Student: The site has a tyrosine on a loop, just ahead of a helix bearing two phenylalanines. It belongs to the small subunit of an archaeal phosphomevalonate dehydratase.

Target: MPLILKGRGLVKSKTEGEALVSNQPISFVGGVDPDTGVVIEKGHELEGRSIKGKVLVFPFGKGTTYNPFAIFAMKKRETAPAAIINVKTEEIVLTGAILAEIPFVDRLDKDPLKLIESDDYVKVDGIPAR

Starting binder: SIKEIRMKAIIKSIFELYAQYQKDIKYLVNNKGAKPSDPEYQEKEKSFSKQMRILISQLVKVVIEN

How does this minibinder meet it?

Tutor: All structures and binding outcomes here are computed, not measured. The binder's first helix lies against the target's F69, F72 and L99. Its second runs from that tyrosine, Y66, across P68, E91, L94, T95 and I98 to the strand residues R8 and L10.

Student: The first step swaps Y18M, M52F and R53M into the binder. What happens?

Tutor: They are predicted to be severely damaging. Y18 rested on the target's F69, M52 on P68 and R53 on Y66. The variant has no reliable placement, so there are no new contacts to explain the loss.

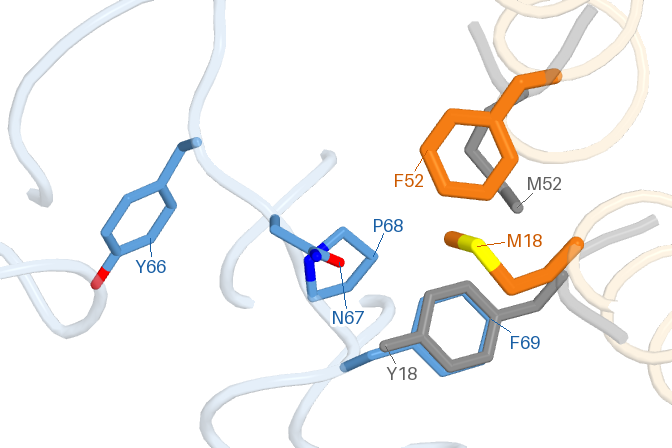
M52F and Y18M near the target's Y66, P68 and F69, with old side chains gray, new ones orange and target residues blue. Throughout, dashed lines are the polar contacts of just the one model drawn; some don't hold up in repeat predictions, and the text doesn't count them.

Student: From the starting design again, what about I11F, F48W and V63Q?

Tutor: The modelled interaction gets weaker. F11 reaches the target's I98 as well as L99, and W48 adds Y66 to N67. Q63 keeps I98 but trades packing on L10 for a hydrogen bond to its backbone. A polar group may suit that greasy patch poorly, though any of the swaps could be responsible.

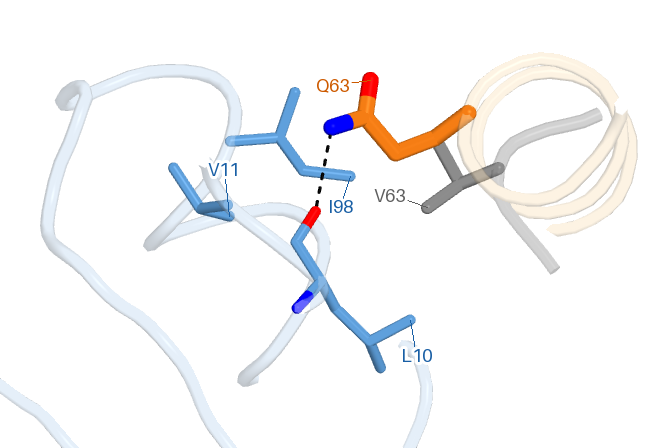
V63Q beside the target's L10, V11 and I98.

Student: And M52H, R53S and I56L on the second helix?

Tutor: These are predicted to destabilize the complex. H52 leaves the target's P68 for E91 and I92, and hydrogen-bonds to T95. S53 leaves Y66 to hydrogen-bond with E91, and L56 exchanges P68 for L94. The binder shifts, taking its F15 off F72, so the new bonds apparently don't repay the lost packing.

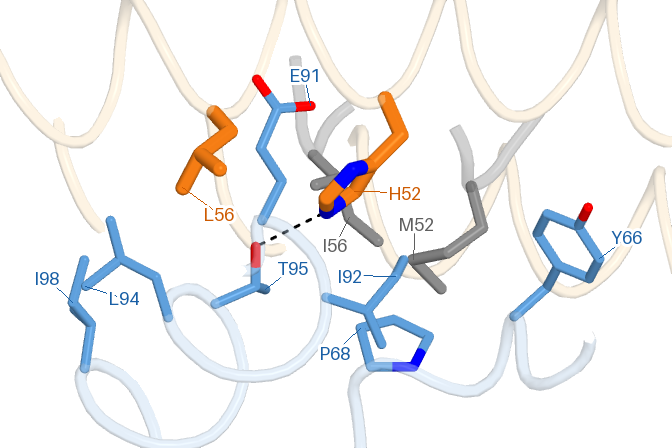
I56L and M52H among the target's P68, E91, I92, L94 and T95.

Student: Next come E4Y, F48K and R53H.

Tutor: The predicted effect is damaging. Position 4 has no lasting contact before or after, and H53 meets the target's Y66 as arginine did. F48 lay against N67, whereas K48 only grazes Y66, making the lost ring a plausible cause.

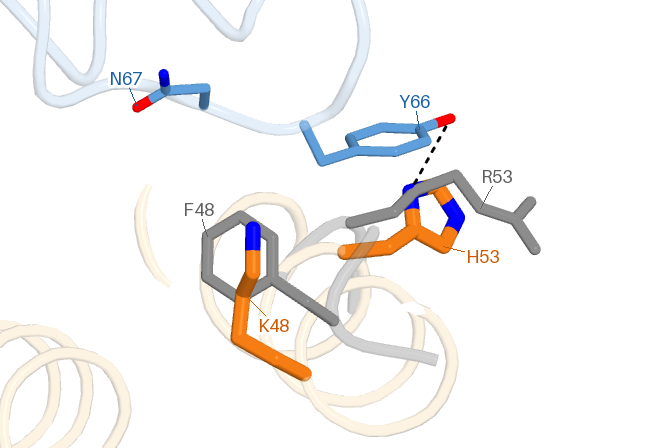
R53H and F48K by the target's Y66 and N67.

Student: What do I11K and Y18H do?

Tutor: They are predicted to be tolerated, with essentially no change, and the starting design remains the current lead. K11 still touches the target's L99, and H18 still touches F69. Lysine's hydrocarbon stem and histidine's ring can probably stand in for the originals.

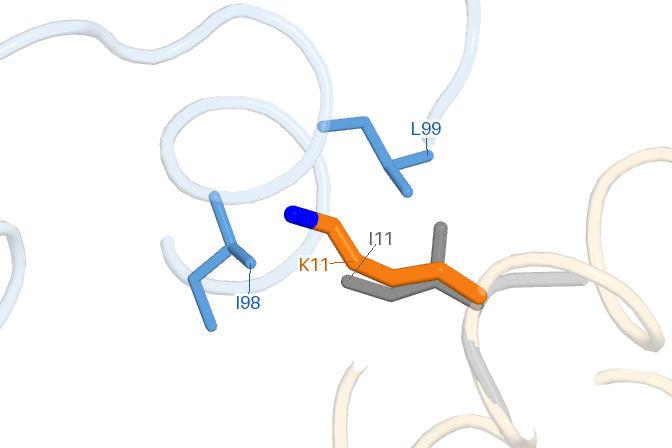
I11K next to the target's I98 and L99.

Student: How about R53K, V63F and I64F?

Tutor: That set is predicted to be advantageous and becomes the current lead. K53 stays on the target's Y66. F63 keeps valine's partners, L10 and I98, and adds L94, while position 64 moves from R8 onto L10 and L94. The rings likely cover this hydrophobic patch more fully, but the credit belongs to the set.

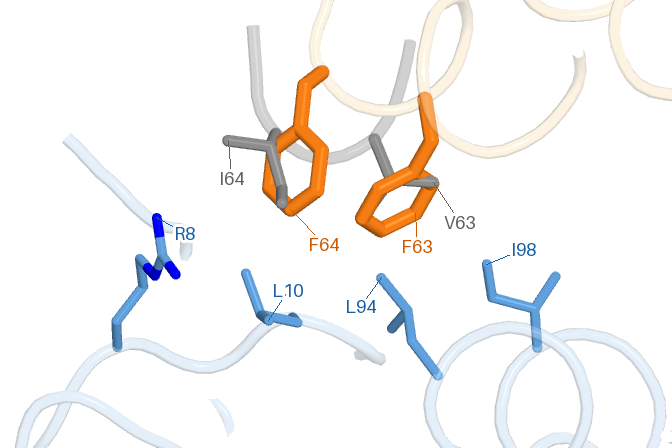
V63F and I64F with the target's R8, L10, L94 and I98.

Student: Building on that, what does F63P do?

Tutor: The modelled interaction gets much weaker. Proline loses the ring's hold on the target's L10, L94 and I98, and the binder's F64 lets go of L94. Proline also lacks the backbone NH that a helix uses, so distortion may compound the loss.

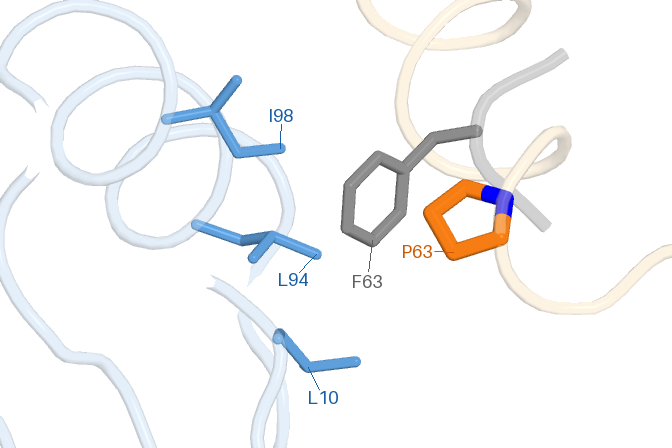
F63P facing the target's L10, L94 and I98.

Student: Suppose the current lead takes F15V, I56N and V60R.

Tutor: They are predicted to destabilize the complex badly. F15 lay on the target's F69 and F72, I56 on P68, E91 and T95, and V60 on E91. No dependable arrangement emerges afterwards. Shrinking one hydrophobic side chain and making two others polar may remove too much packing.

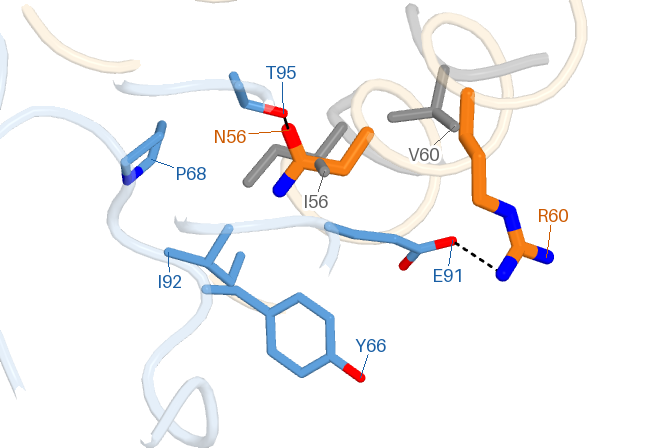
I56N and V60R near the target's P68, E91 and T95.

Student: And F15W by itself?

Tutor: It is predicted to be damaging. Tryptophan meets the target's F69 and F72 just as phenylalanine did, so the contacts don't explain it. Perhaps the larger ring fits less comfortably.

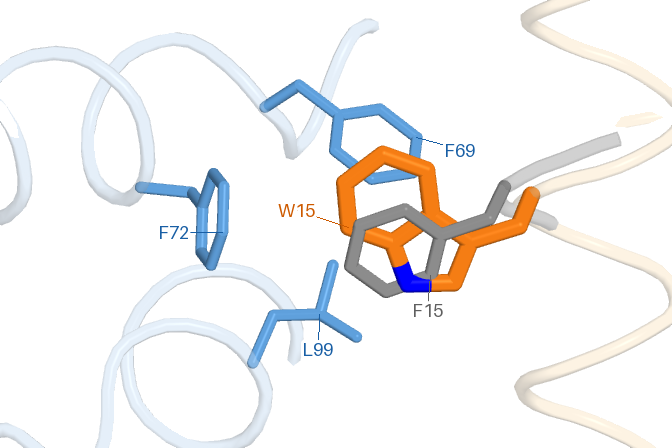
F15W against the target's F69, F72 and L99.

Student: What about F15L with K53I?

Tutor: The modelled interaction weakens sharply. L15 keeps the target's F69 but misses F72. I53 doesn't hold Y66 as lysine did, and the binder's M52 loses Y66 too. Shorter reach at either position could be the cause.

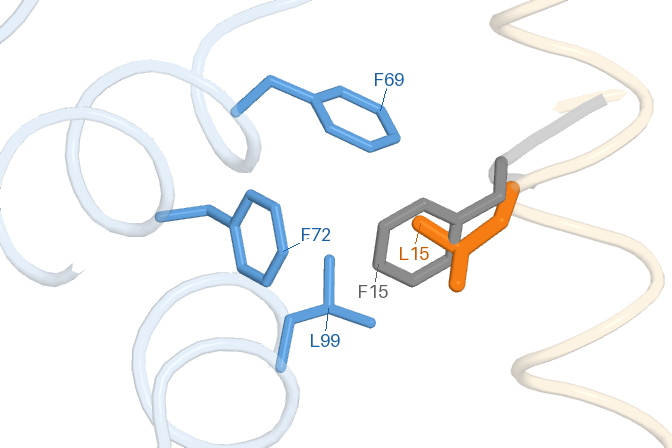
F15L beside the target's F69, F72 and L99.

Student: The next step is I56Y alone.

Tutor: That is predicted to be highly damaging. Isoleucine sat among the target's P68, E91 and T95, and with tyrosine the binder finds no convincing position. I infer that this central spot has too little room for a large ring.

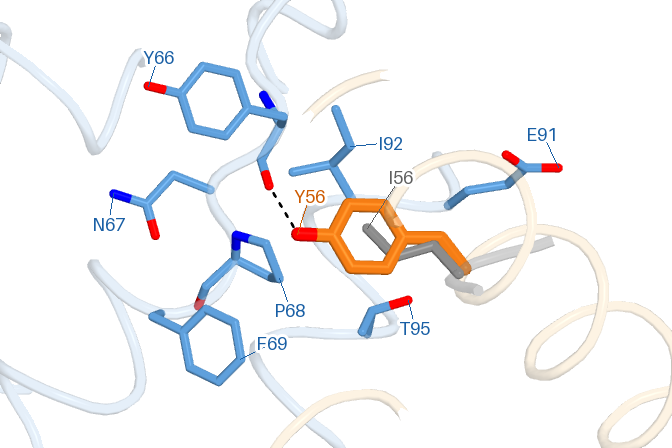
I56Y amid the target's Y66, P68, E91 and T95.

Student: How do I11M, Y18E and F63L fare?

Tutor: The complex is predicted to be destabilized. M11 adds the target's I98 to L99, and E18 stays on F69. L63 retains only L94, giving up L10 and I98. That fits a need for the ring at 63, although the new charge at 18 might also matter.

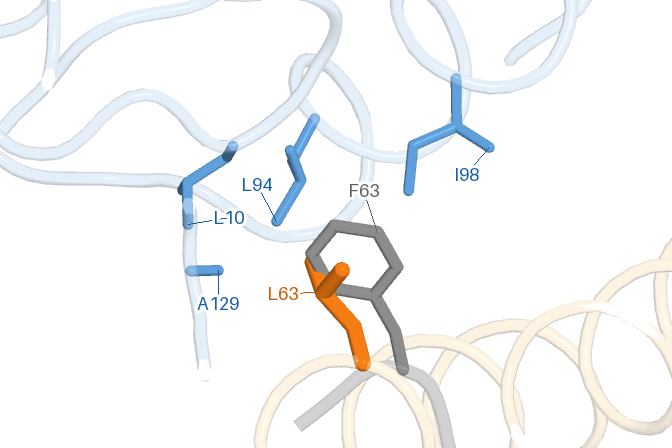
F63L near the target's L10, L94 and I98.

Student: And M52L with I56Q?

Tutor: The modelled interaction gets far weaker. L52 moves from the target's Y66 and P68 to F69, Q56 holds only T95, and the binder's K53 comes off Y66. Losing coverage of Y66 and P68 is a likely reason.

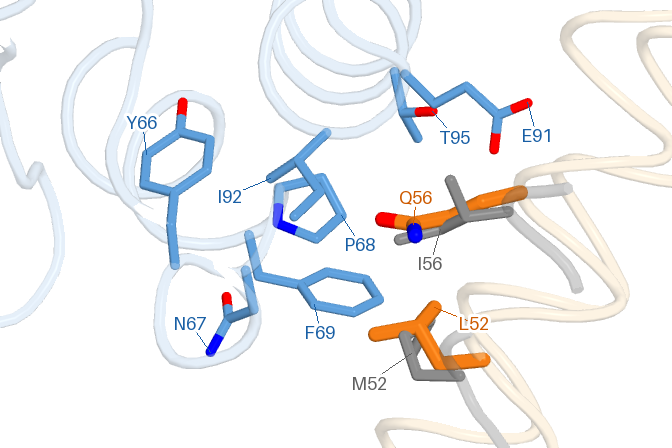
I56Q and M52L around the target's Y66, P68, F69 and T95.

Student: What does S57K do?

Tutor: It is predicted to stabilize the complex and joins the current lead. Serine's hydrogen bond to the target's E91 becomes a salt bridge, and the binder's I56 now reaches Y66 as well. A long, positive side chain appears well matched to this acidic residue.

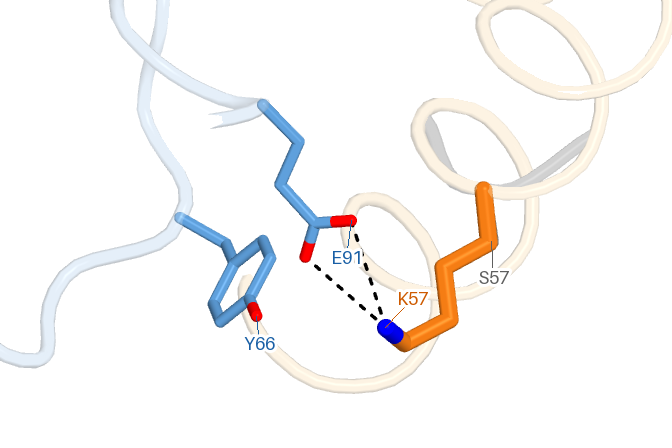
S57K with the target's E91 and Y66.

Student: Now I11K together with I14Q?

Tutor: The modelled interaction gets stronger, and both are carried forward. K11 and Q14 keep the isoleucines' target partners, L99 and F69 respectively. The gains lie elsewhere: the binder's F15 reaches L99, M52 reaches F69, and E45 hydrogen-bonds to T65. The helices may settle a little differently. I11K was earlier part of a neutral pair, but neither swap appears alone.

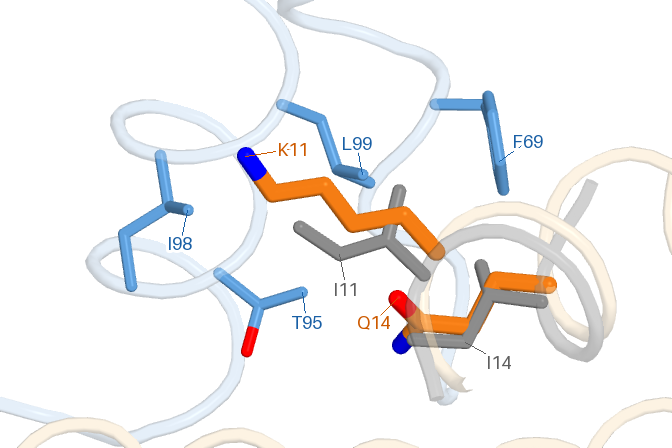
I14Q and I11K by the target's F69, T95, I98 and L99.

Student: And F15E?

Tutor: A heavily damaging swap, by prediction. Glutamate keeps the target's F69 but loses F72 and L99. The binder's F64 picks up R8, while its E45 loses the bond to T65. A charge on this hydrophobic surface is probably costly.

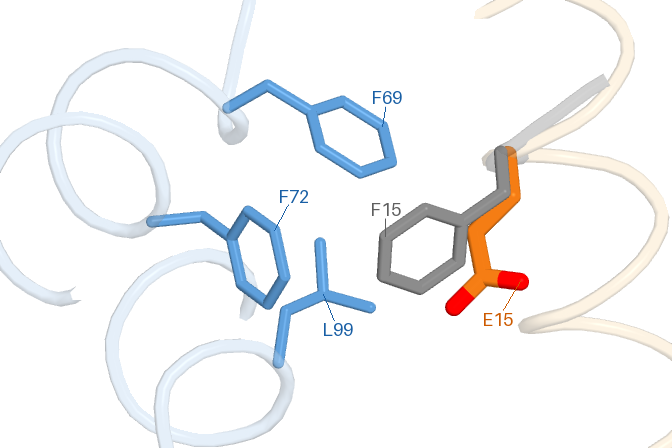
F15E facing the target's F69, F72 and L99.

Student: Which design comes out best overall?

Tutor: The one with I11K, I14Q, R53K, S57K, V63F and I64F. It is predicted to bind far better than the start, with a confidently modelled interface.

Final binder: SIKEIRMKAIKKSQFELYAQYQKDIKYLVNNKGAKPSDPEYQEKEKSFSKQMKILIKQLVKVFFEN

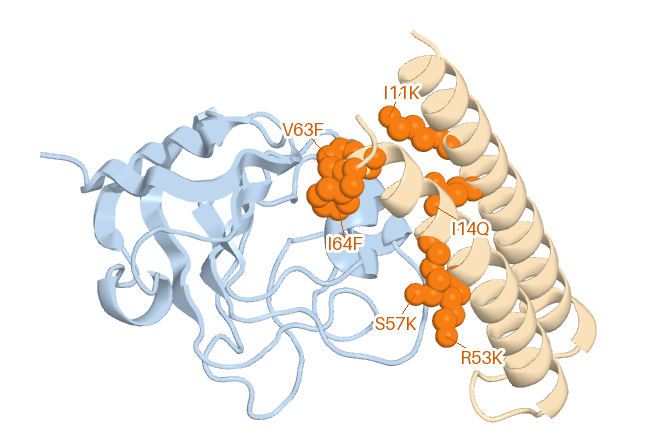
The whole final complex, target pale blue and binder pale orange, with side chains that differ from the start as orange spheres.

Student: So what does this target want from a binder?

Tutor: The predictions favor phenylalanine at binder position 15, against the target's F69, F72 and L99, and a compact isoleucine at 56, among Y66, P68, E91 and T95. They favor lysine at 57 to pair with E91, and phenylalanines at 63 and 64 over L10, L94 and I98. F48 on N67, with M52 and K53 around Y66, also looks worth keeping, though that evidence comes from combined swaps. Positions 11 and 14 accept long polar side chains.

They disfavor tryptophan or glutamate at 15, tyrosine at 56 and proline at 63. Less certainly, they argue against smaller side chains at 15 or 63, polar ones at 56, and trading hydrophobic packing for hydrogen bonds.